Minibinder design against a bacterial DUF7508 domain-containing protein

Target sequence: MPIRKPWISFDPSQLRRLPAALGVYELGDEEGNVIYIGCAGGRDAFGLRGRIAHHFDPAQESNPVIRERARLYRYEVNSSYMTRWSELLTLYREEHGRLPEGNEAAPGELPPLGRFHWTRQG

Starting binder, 76 residues: GKEEITQEIISLLENEGLEDLEAYIKFYRLAQPFKKLVRENLSPEKARRYWSEFERAVDEGNYSGMIELLREFLKQ

Predicted structure:
């Protein structure tokens, strides 16, 4: 279901403790609302560690929702990250009637959602 | 390019190392474009082996191994 882990405040001094693993993650605003759901795959230097570091680096992060609002993160190490990523986005859309605002700001960065397509929220 | 990014990482490792937080952040800014260069300049099989060795050297704190791999890449 959703990631059931406590939010972690981003702190660049703690980056070494993030796993360089494949998986999925959520970014949260200061109120703990999910604003972005993403994954770290084989193209990402240092997996989850590199991907999360990118999001919290203003010199690199181009997504305006993430750059302006991201404060928290949480993650799940998962080698089936593409399926899990699709699942998290589908579940969010089912619950909220939309994707997280950060994902909607970058629609070209979405997995195929056909199998998990939301059809009953309207 | 290839030479600029690769030499910049070598210089970072030789002059600052990765113990300092600022140096560590600079490394991550260079790591993503560096991985892209590895993917573009080597066959897929060689790129995967190269990156696996580089990533292992980073995790082990093996600066001399990292520099050796970077210098080998410059010869490609």
């Amino acid at each position: 279901m959703p990631i059931r882990k406590p939010w972690i405040s981003f702190d660049p001094s703690q980056l070494r403790r993030l796993p360089a693993a494949l998986g999925v993650y959520e970014l949260g605003d200061e109120e703990g609302n999910v604003i972005y759901i993403g994954c770290a795959g084989g193209r990402d230097a240092f997996g989850l560690r590199g991907r999360i570091a990118h999001h919290f680096d203003p010199a690199q992060e181009s997504n305006p929702v993430i750059r302006e609002r991201a404060r928290l993160y949480r993650y799940e190490v998962n080698s089936s990250y593409m399926t899990r990523w699709s699942e998290l986005l589908t579940l969010y859309r089912e619950e909220h009637g939309r994707l997280p605002e950060g994902n909607e700001a970058a629609p070209g960065e979405l997995p195929p959602l056909g199998r998990f397509h939301w059809t009953r929220q309207g | 390019g290839k030479e600029e990014i690769t030499q910049e990482i070598i210089s970072l490792l030789e002059n600052e190392g990765l113990e300092d937080l600022e140096a560590y952040i600079k490394f991550y800014r260079l790591a993503q474009p560096f991985k892209k260069l590895v993917r573009e300049n080597l066959s897929p099989e060689k790129a995967r082996r190269y990156w696996s060795e580089f990533e292992r050297a980073v995790d082990e704190g093996n600066y001399s191994g990292m520099i050796e791999l970077l210098r080998e890449f410059l010869k490609q």

The site on the target combines helical residues (L15, R16, R49, G50, A53, F56) with loops that include P12, S13, the G42 to F46 stretch, D57 and Q60. The binder meets it mainly with helices 2 and 3, gathering F27, Y28, A31, W51, E55 and V58 around target F46. All structures and outcomes here are computed, with no affinity measurements behind them. Each step makes one replacement in the current lead, initially the starting binder.

Step 1. The K35E variant of the binder is predicted to lose a great deal of affinity. Binder K35, on helix 2, hydrogen-bonds to the backbone of target G42 and rests against A45. With glutamate, the complex cannot be modelled reliably. An acid may be unwelcome near backbone carbonyls and target D44. The starting binder remains the lead.

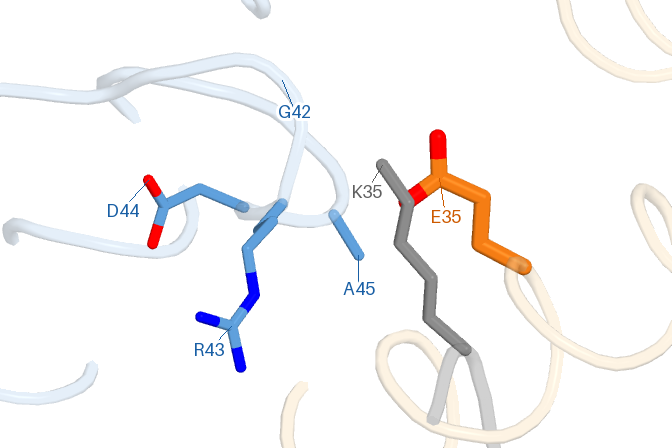
K35E beside target G42, R43, D44 and A45, with the old side chain gray, the new one orange and target residues blue. Dashes in these pictures mark polar contacts in a single prediction; the text follows the consensus of the predictions, so the two can differ.

Step 2. R29Q on the binder sends predicted binding far below that of the current lead. R29, on helix 2, forms a salt bridge with target D57 and lies against Q60. Glutamine is shorter and uncharged, so it cannot reproduce that pairing, which may be why no dependable binding geometry emerges. R29 stays.

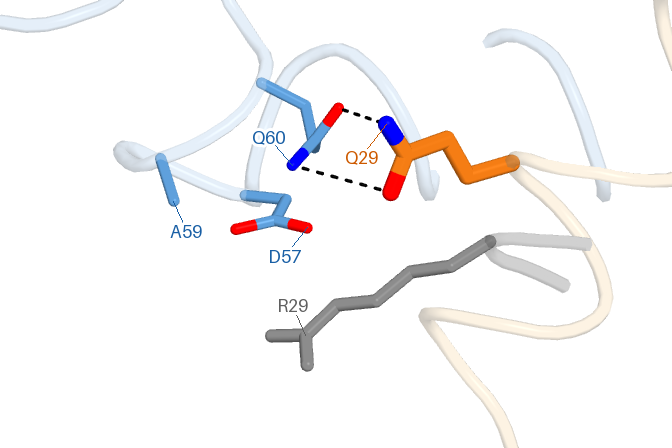
R29Q with target D57, A59 and Q60.

Step 3. The D20Q substitution is predicted to be roughly neutral for affinity. Binder position 20 sits in a loop, and neither side chain keeps a lasting contact with the target, which probably explains the indifference. Elsewhere, binder R39 comes to touch target R43, with no evident benefit. The replacement is not kept.

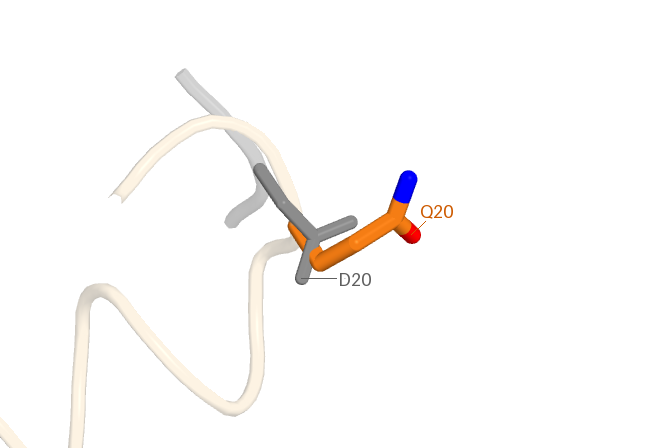
D20Q, with no target residue near enough to draw.

Step 4. Against the target, the K35F form is predicted to perform better than the current lead. The lysine's hydrogen bond to target G42 goes, and the ring lies along R43, D44 and A45, where lysine touched only A45. Binder Y28 also gains contact with target A53, and binder R39 with R43. Broad, uncharged cover seems to suit this loop better than a backbone hydrogen bond, and step 1 evidently reflects more than the loss of lysine. K35F is carried forward.

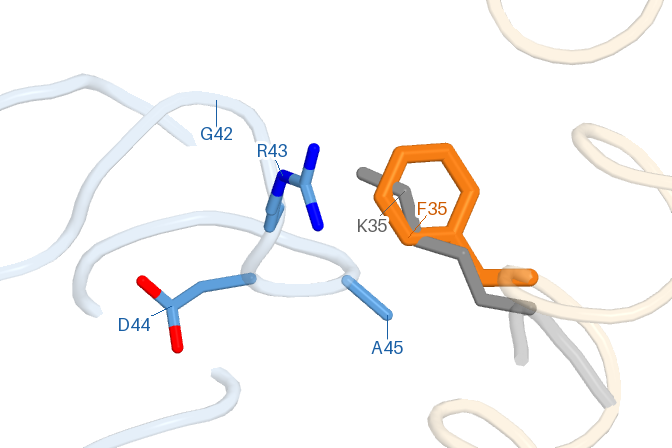
K35F with target G42, R43, D44 and A45.

Step 5. R29H is predicted to weaken binding sharply. Histidine still touches target Q60 and even hydrogen-bonds to it, but the arginine's salt bridge to D57 is gone. As with glutamine, a shorter and largely neutral side chain appears to be a poor stand-in, even when it finds a polar partner. The lead is unchanged.

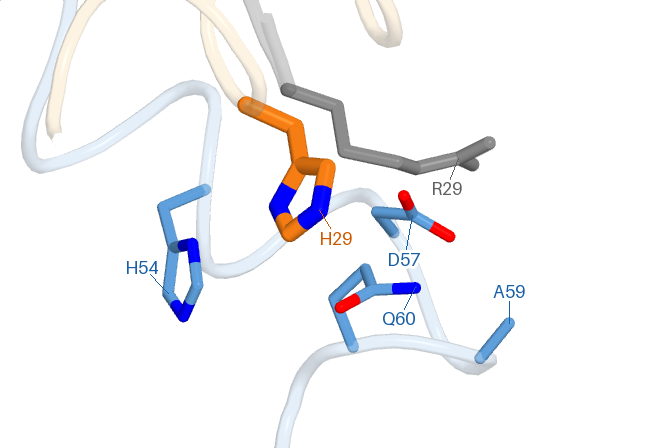
R29H with target H54, D57, A59 and Q60.

Step 6. Judged against the current lead, Q32H confers greatly diminished predicted binding. Binder Q32, on helix 2, hydrogen-bonds to the backbone at target R43 and A45. The histidine variant gives no trustworthy model of the complex. A rigid ring probably cannot match the reach and geometry with which the flexible amide meets this loop. Q32 is retained.

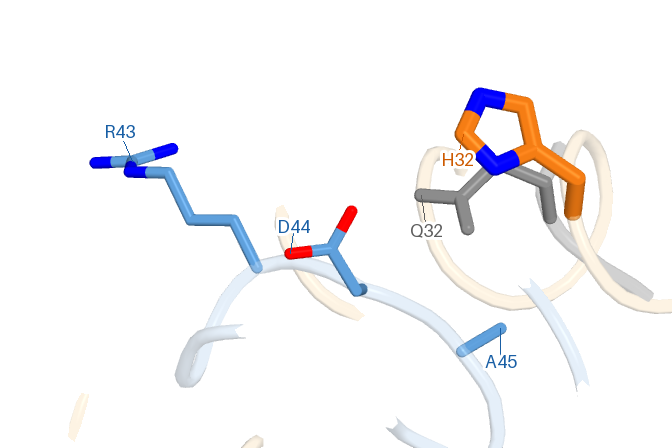
Q32H with target R43, D44 and A45.

Step 7. The D59Y variant is expected to lose much of its affinity. Binder D59, on helix 3, forms a salt bridge with target R49, and with tyrosine the binder's placement becomes uncertain. Removing the arginine's counter-charge is a likely cause, though the added bulk could also contribute. D59 stays.

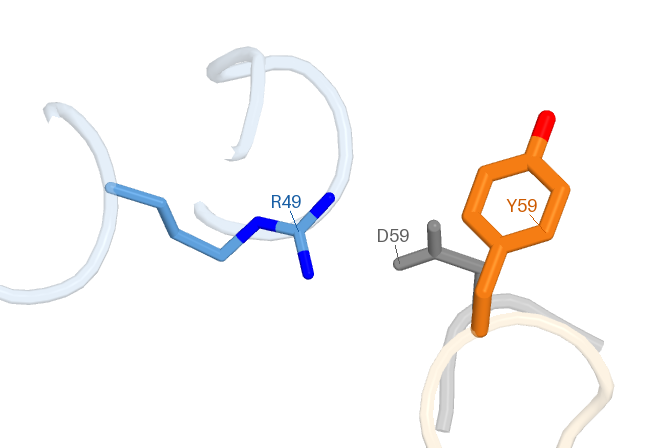
D59Y with target R49.

Step 8. With E68R on the binder, predicted binding is down relative to the current lead. Position 68 is on helix 4, and neither residue steadily touches the target. Elsewhere, binder I25 loses contact with target D57, and binder Y28 with A53. Added positive charge may be unfavorable opposite an arginine-rich site, but direct contacts do not explain the result. The replacement is dropped.

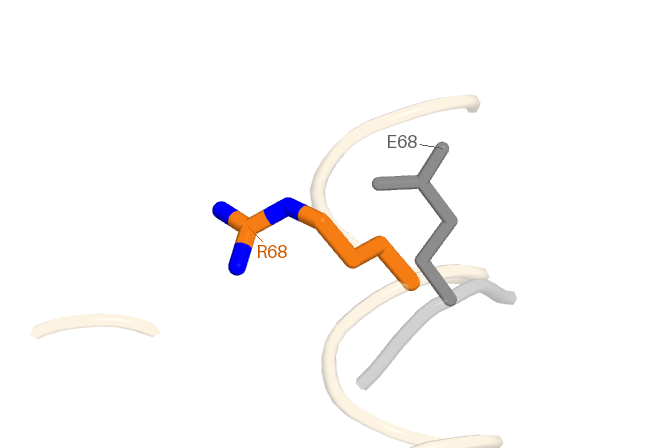
E68R, with no target residue close enough to show.

Step 9. The Y24E substitution enhances predicted affinity for the target. Binder Y24, on helix 2, lies against target L15 and R16 and hydrogen-bonds to the R16 backbone, whereas glutamate keeps only the L15 contact. The contacts therefore do not account for the gain. A negative charge near R16 might help at a distance, although no salt bridge is seen. The current lead becomes K35F/Y24E.

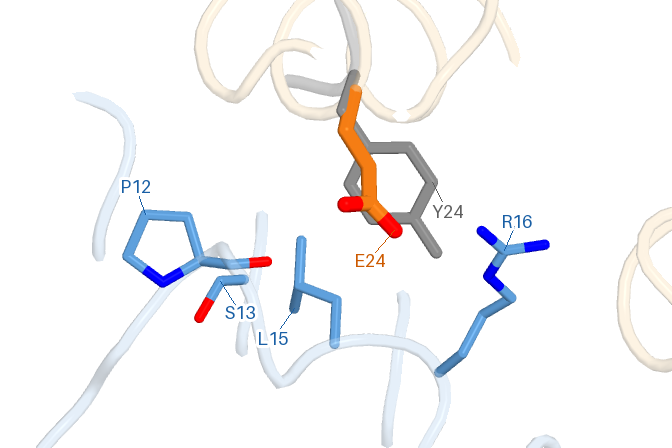
Y24E with target P12, S13, L15 and R16.

Step 10. Against the target, the Y28D form is predicted to fare far worse than the current lead. Binder Y28, on helix 2, touches target L15, F46, R49 and A53 and hydrogen-bonds to R49. With aspartate, no convincing complex is obtained. An acid might seem a natural partner for R49, but this one is probably too short and polar to fill the ring's space. Y28 stays.

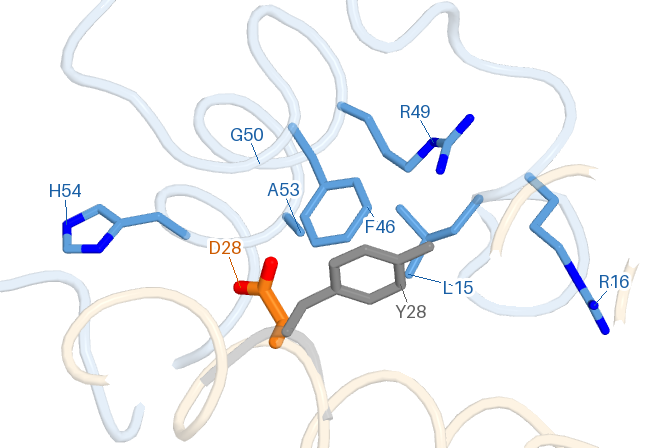
Y28D, laid onto the earlier design's pose, with target L15, F46, R49 and A53 among the residues drawn.

Step 11. The predicted effect of A31K is to weaken binding severely. Binder A31, on helix 2, sits directly against target F46, and the lysine variant has no well-defined bound position. The alanine's small size probably leaves room for the target's ring, while lysine would crowd it and bring a charge into nonpolar surroundings. A31 is kept.

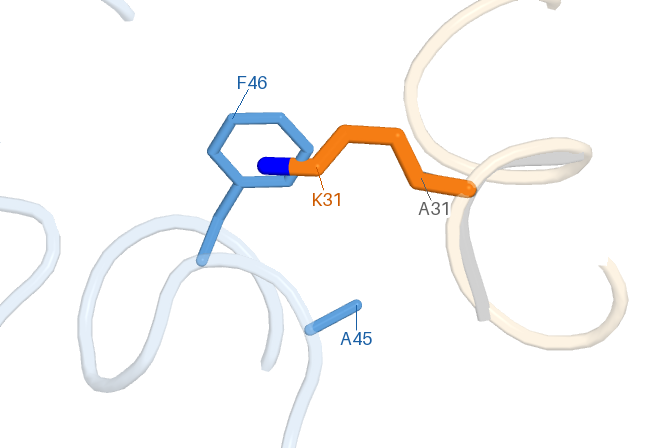
A31K, superimposed on the earlier design's pose, with target A45 and F46.

Step 12. Judged against the current lead, E68A makes no real difference to predicted binding. Like glutamate, alanine at this helix 4 position has no persistent target contact. The acid thus looks dispensable, suggesting that the loss in step 8 comes from introducing arginine. The lead keeps E68.

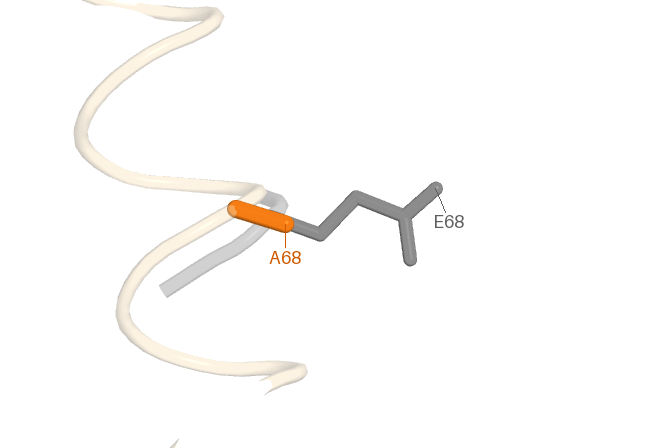
E68A, with no target residue within drawing range.

Step 13. The L21V variant of the binder gains affinity in the prediction. At this position on helix 2, leucine and valine both touch target P12 and S13. The smaller, branched side chain may fit more comfortably against the loop, but the unchanged partners leave the cause open. The current lead becomes K35F/Y24E/L21V.

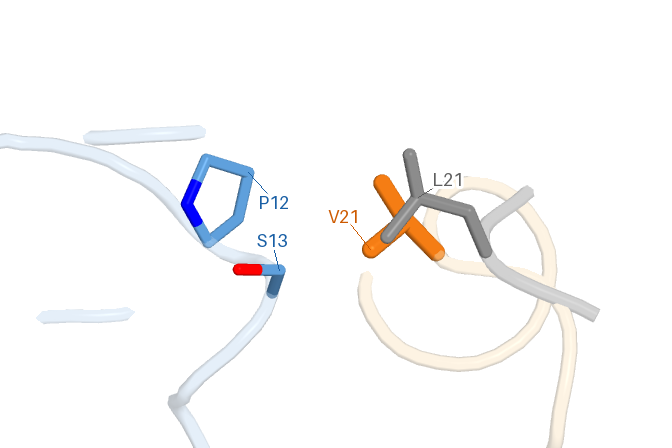
L21V with target P12 and S13.

Step 14. R29E on the binder brings predicted binding below that of the current lead. Glutamate touches target H54 and Q60 and hydrogen-bonds to H54, but the salt bridge to D57 gives way to a close approach of like charges. Binder Q32 loses its hydrogen bond to the target R43 backbone while coming against A45, and binder R39 touches R43. The H54 contact may offer partial compensation, since this loss is milder than those of glutamine and histidine against earlier leads. Charge alone does not explain that order. R29 stays.

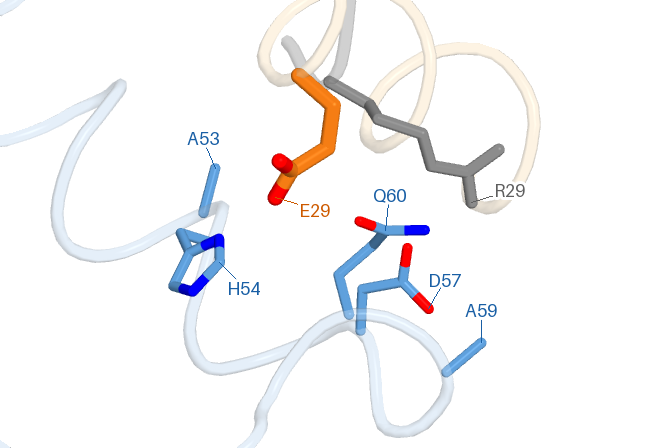
R29E with target A53, H54, D57, A59 and Q60.

Step 15. The E55L substitution greatly reduces predicted affinity. On helix 3, both glutamate and leucine rest against target F46. Binder W51 gains a hydrogen bond to the backbone of target A45, and binder R39 a contact with R43, so the contacts do not explain the loss. The acid may contribute longer-range attraction to the site's arginines, or suit a partly exposed position. E55 is retained.

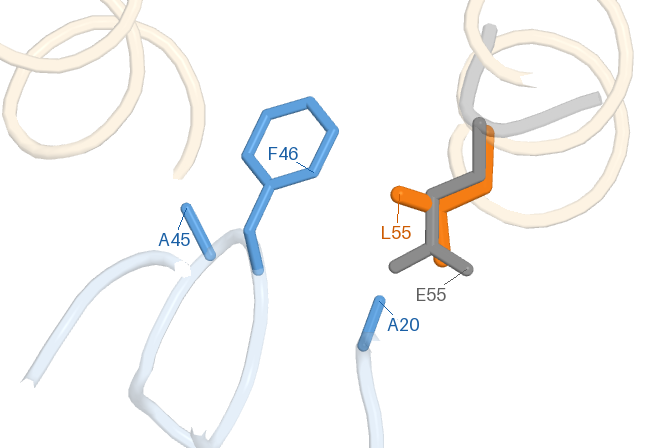
E55L with target A20, A45 and F46.

Step 16. Against the target, the E55Y form is also expected to perform far worse than the current lead. Tyrosine preserves the contact with target F46, again leaving no obvious cause. Since aliphatic and aromatic replacements both do badly, glutamate's charge or flexibility probably matters more than added nonpolar surface. The lead is unchanged.

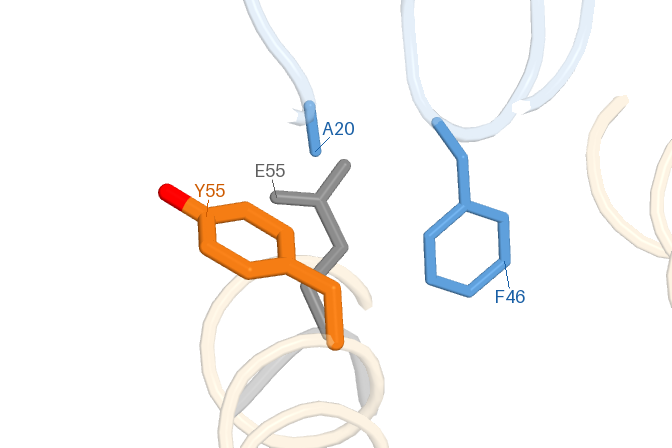
E55Y with target A20 and F46.

Step 17. W51F is predicted to weaken binding. Binder W51, on helix 3, reaches target A45 and F46, while phenylalanine holds no steady target contact. Binder F35 picks up target F46 but loses R43 and D44. Binder Q32 loses its hydrogen bond to the R43 backbone and touches A45, and binder I25 meets target F56. The larger indole appears both to cover the loop and to keep its neighbors in position. W51 stays.

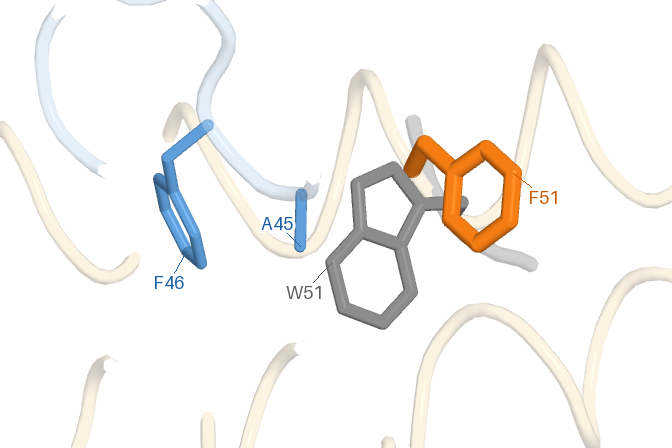
W51F with target A45 and F46.

The best design overall is L21V/Y24E/K35F, which has a confidently modelled interface and is predicted to bind far better than the starting binder.

Final sequence: GKEEITQEIISLLENEGLEDVEAEIKFYRLAQPFFKLVRENLSPEKARRYWSEFERAVDEGNYSGMIELLREFLKQ

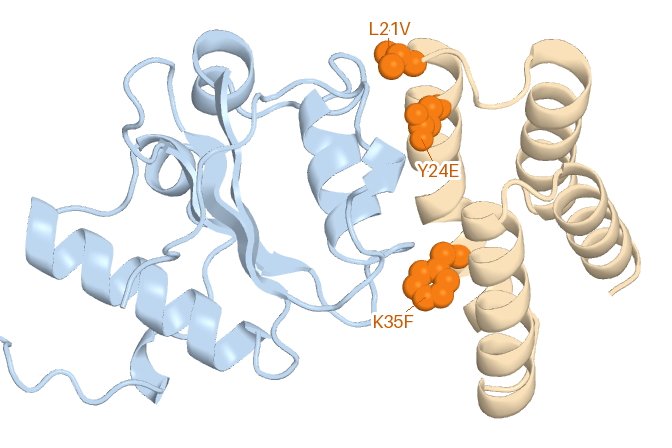
The whole final complex, with the target pale blue, the binder pale orange and the side chains that differ from the start as orange spheres.

The predictions favor a binder that encloses target F46 with F27, Y28, A31, W51, F54, E55 and V58. The replacements tried in this group point to a large aromatic at 28 that can also hydrogen-bond to target R49, a small residue at 31, tryptophan at 51 and glutamate at 55. Binder F27, F54 and V58 are untested.

Around that core, the predictions favor arginine at binder position 29 for target D57, and aspartate at 59 for target R49. The target's R43 to A45 loop is best served by glutamine at 32, bonding to its backbone, and phenylalanine at 35, covering its surface. Toward target P12, S13 and L15, valine is preferred over leucine at 21 and glutamate over tyrosine at 24, for reasons that remain uncertain.

The models argue against breaking either salt bridge, shrinking the rings at 28 or 51, putting lysine at 31 or histidine at 32, placing an acid at 35, or making 55 hydrophobic. Away from the interface, neutral replacements at 20 and 68 are tolerated, but arginine at 68 is predicted to cost affinity.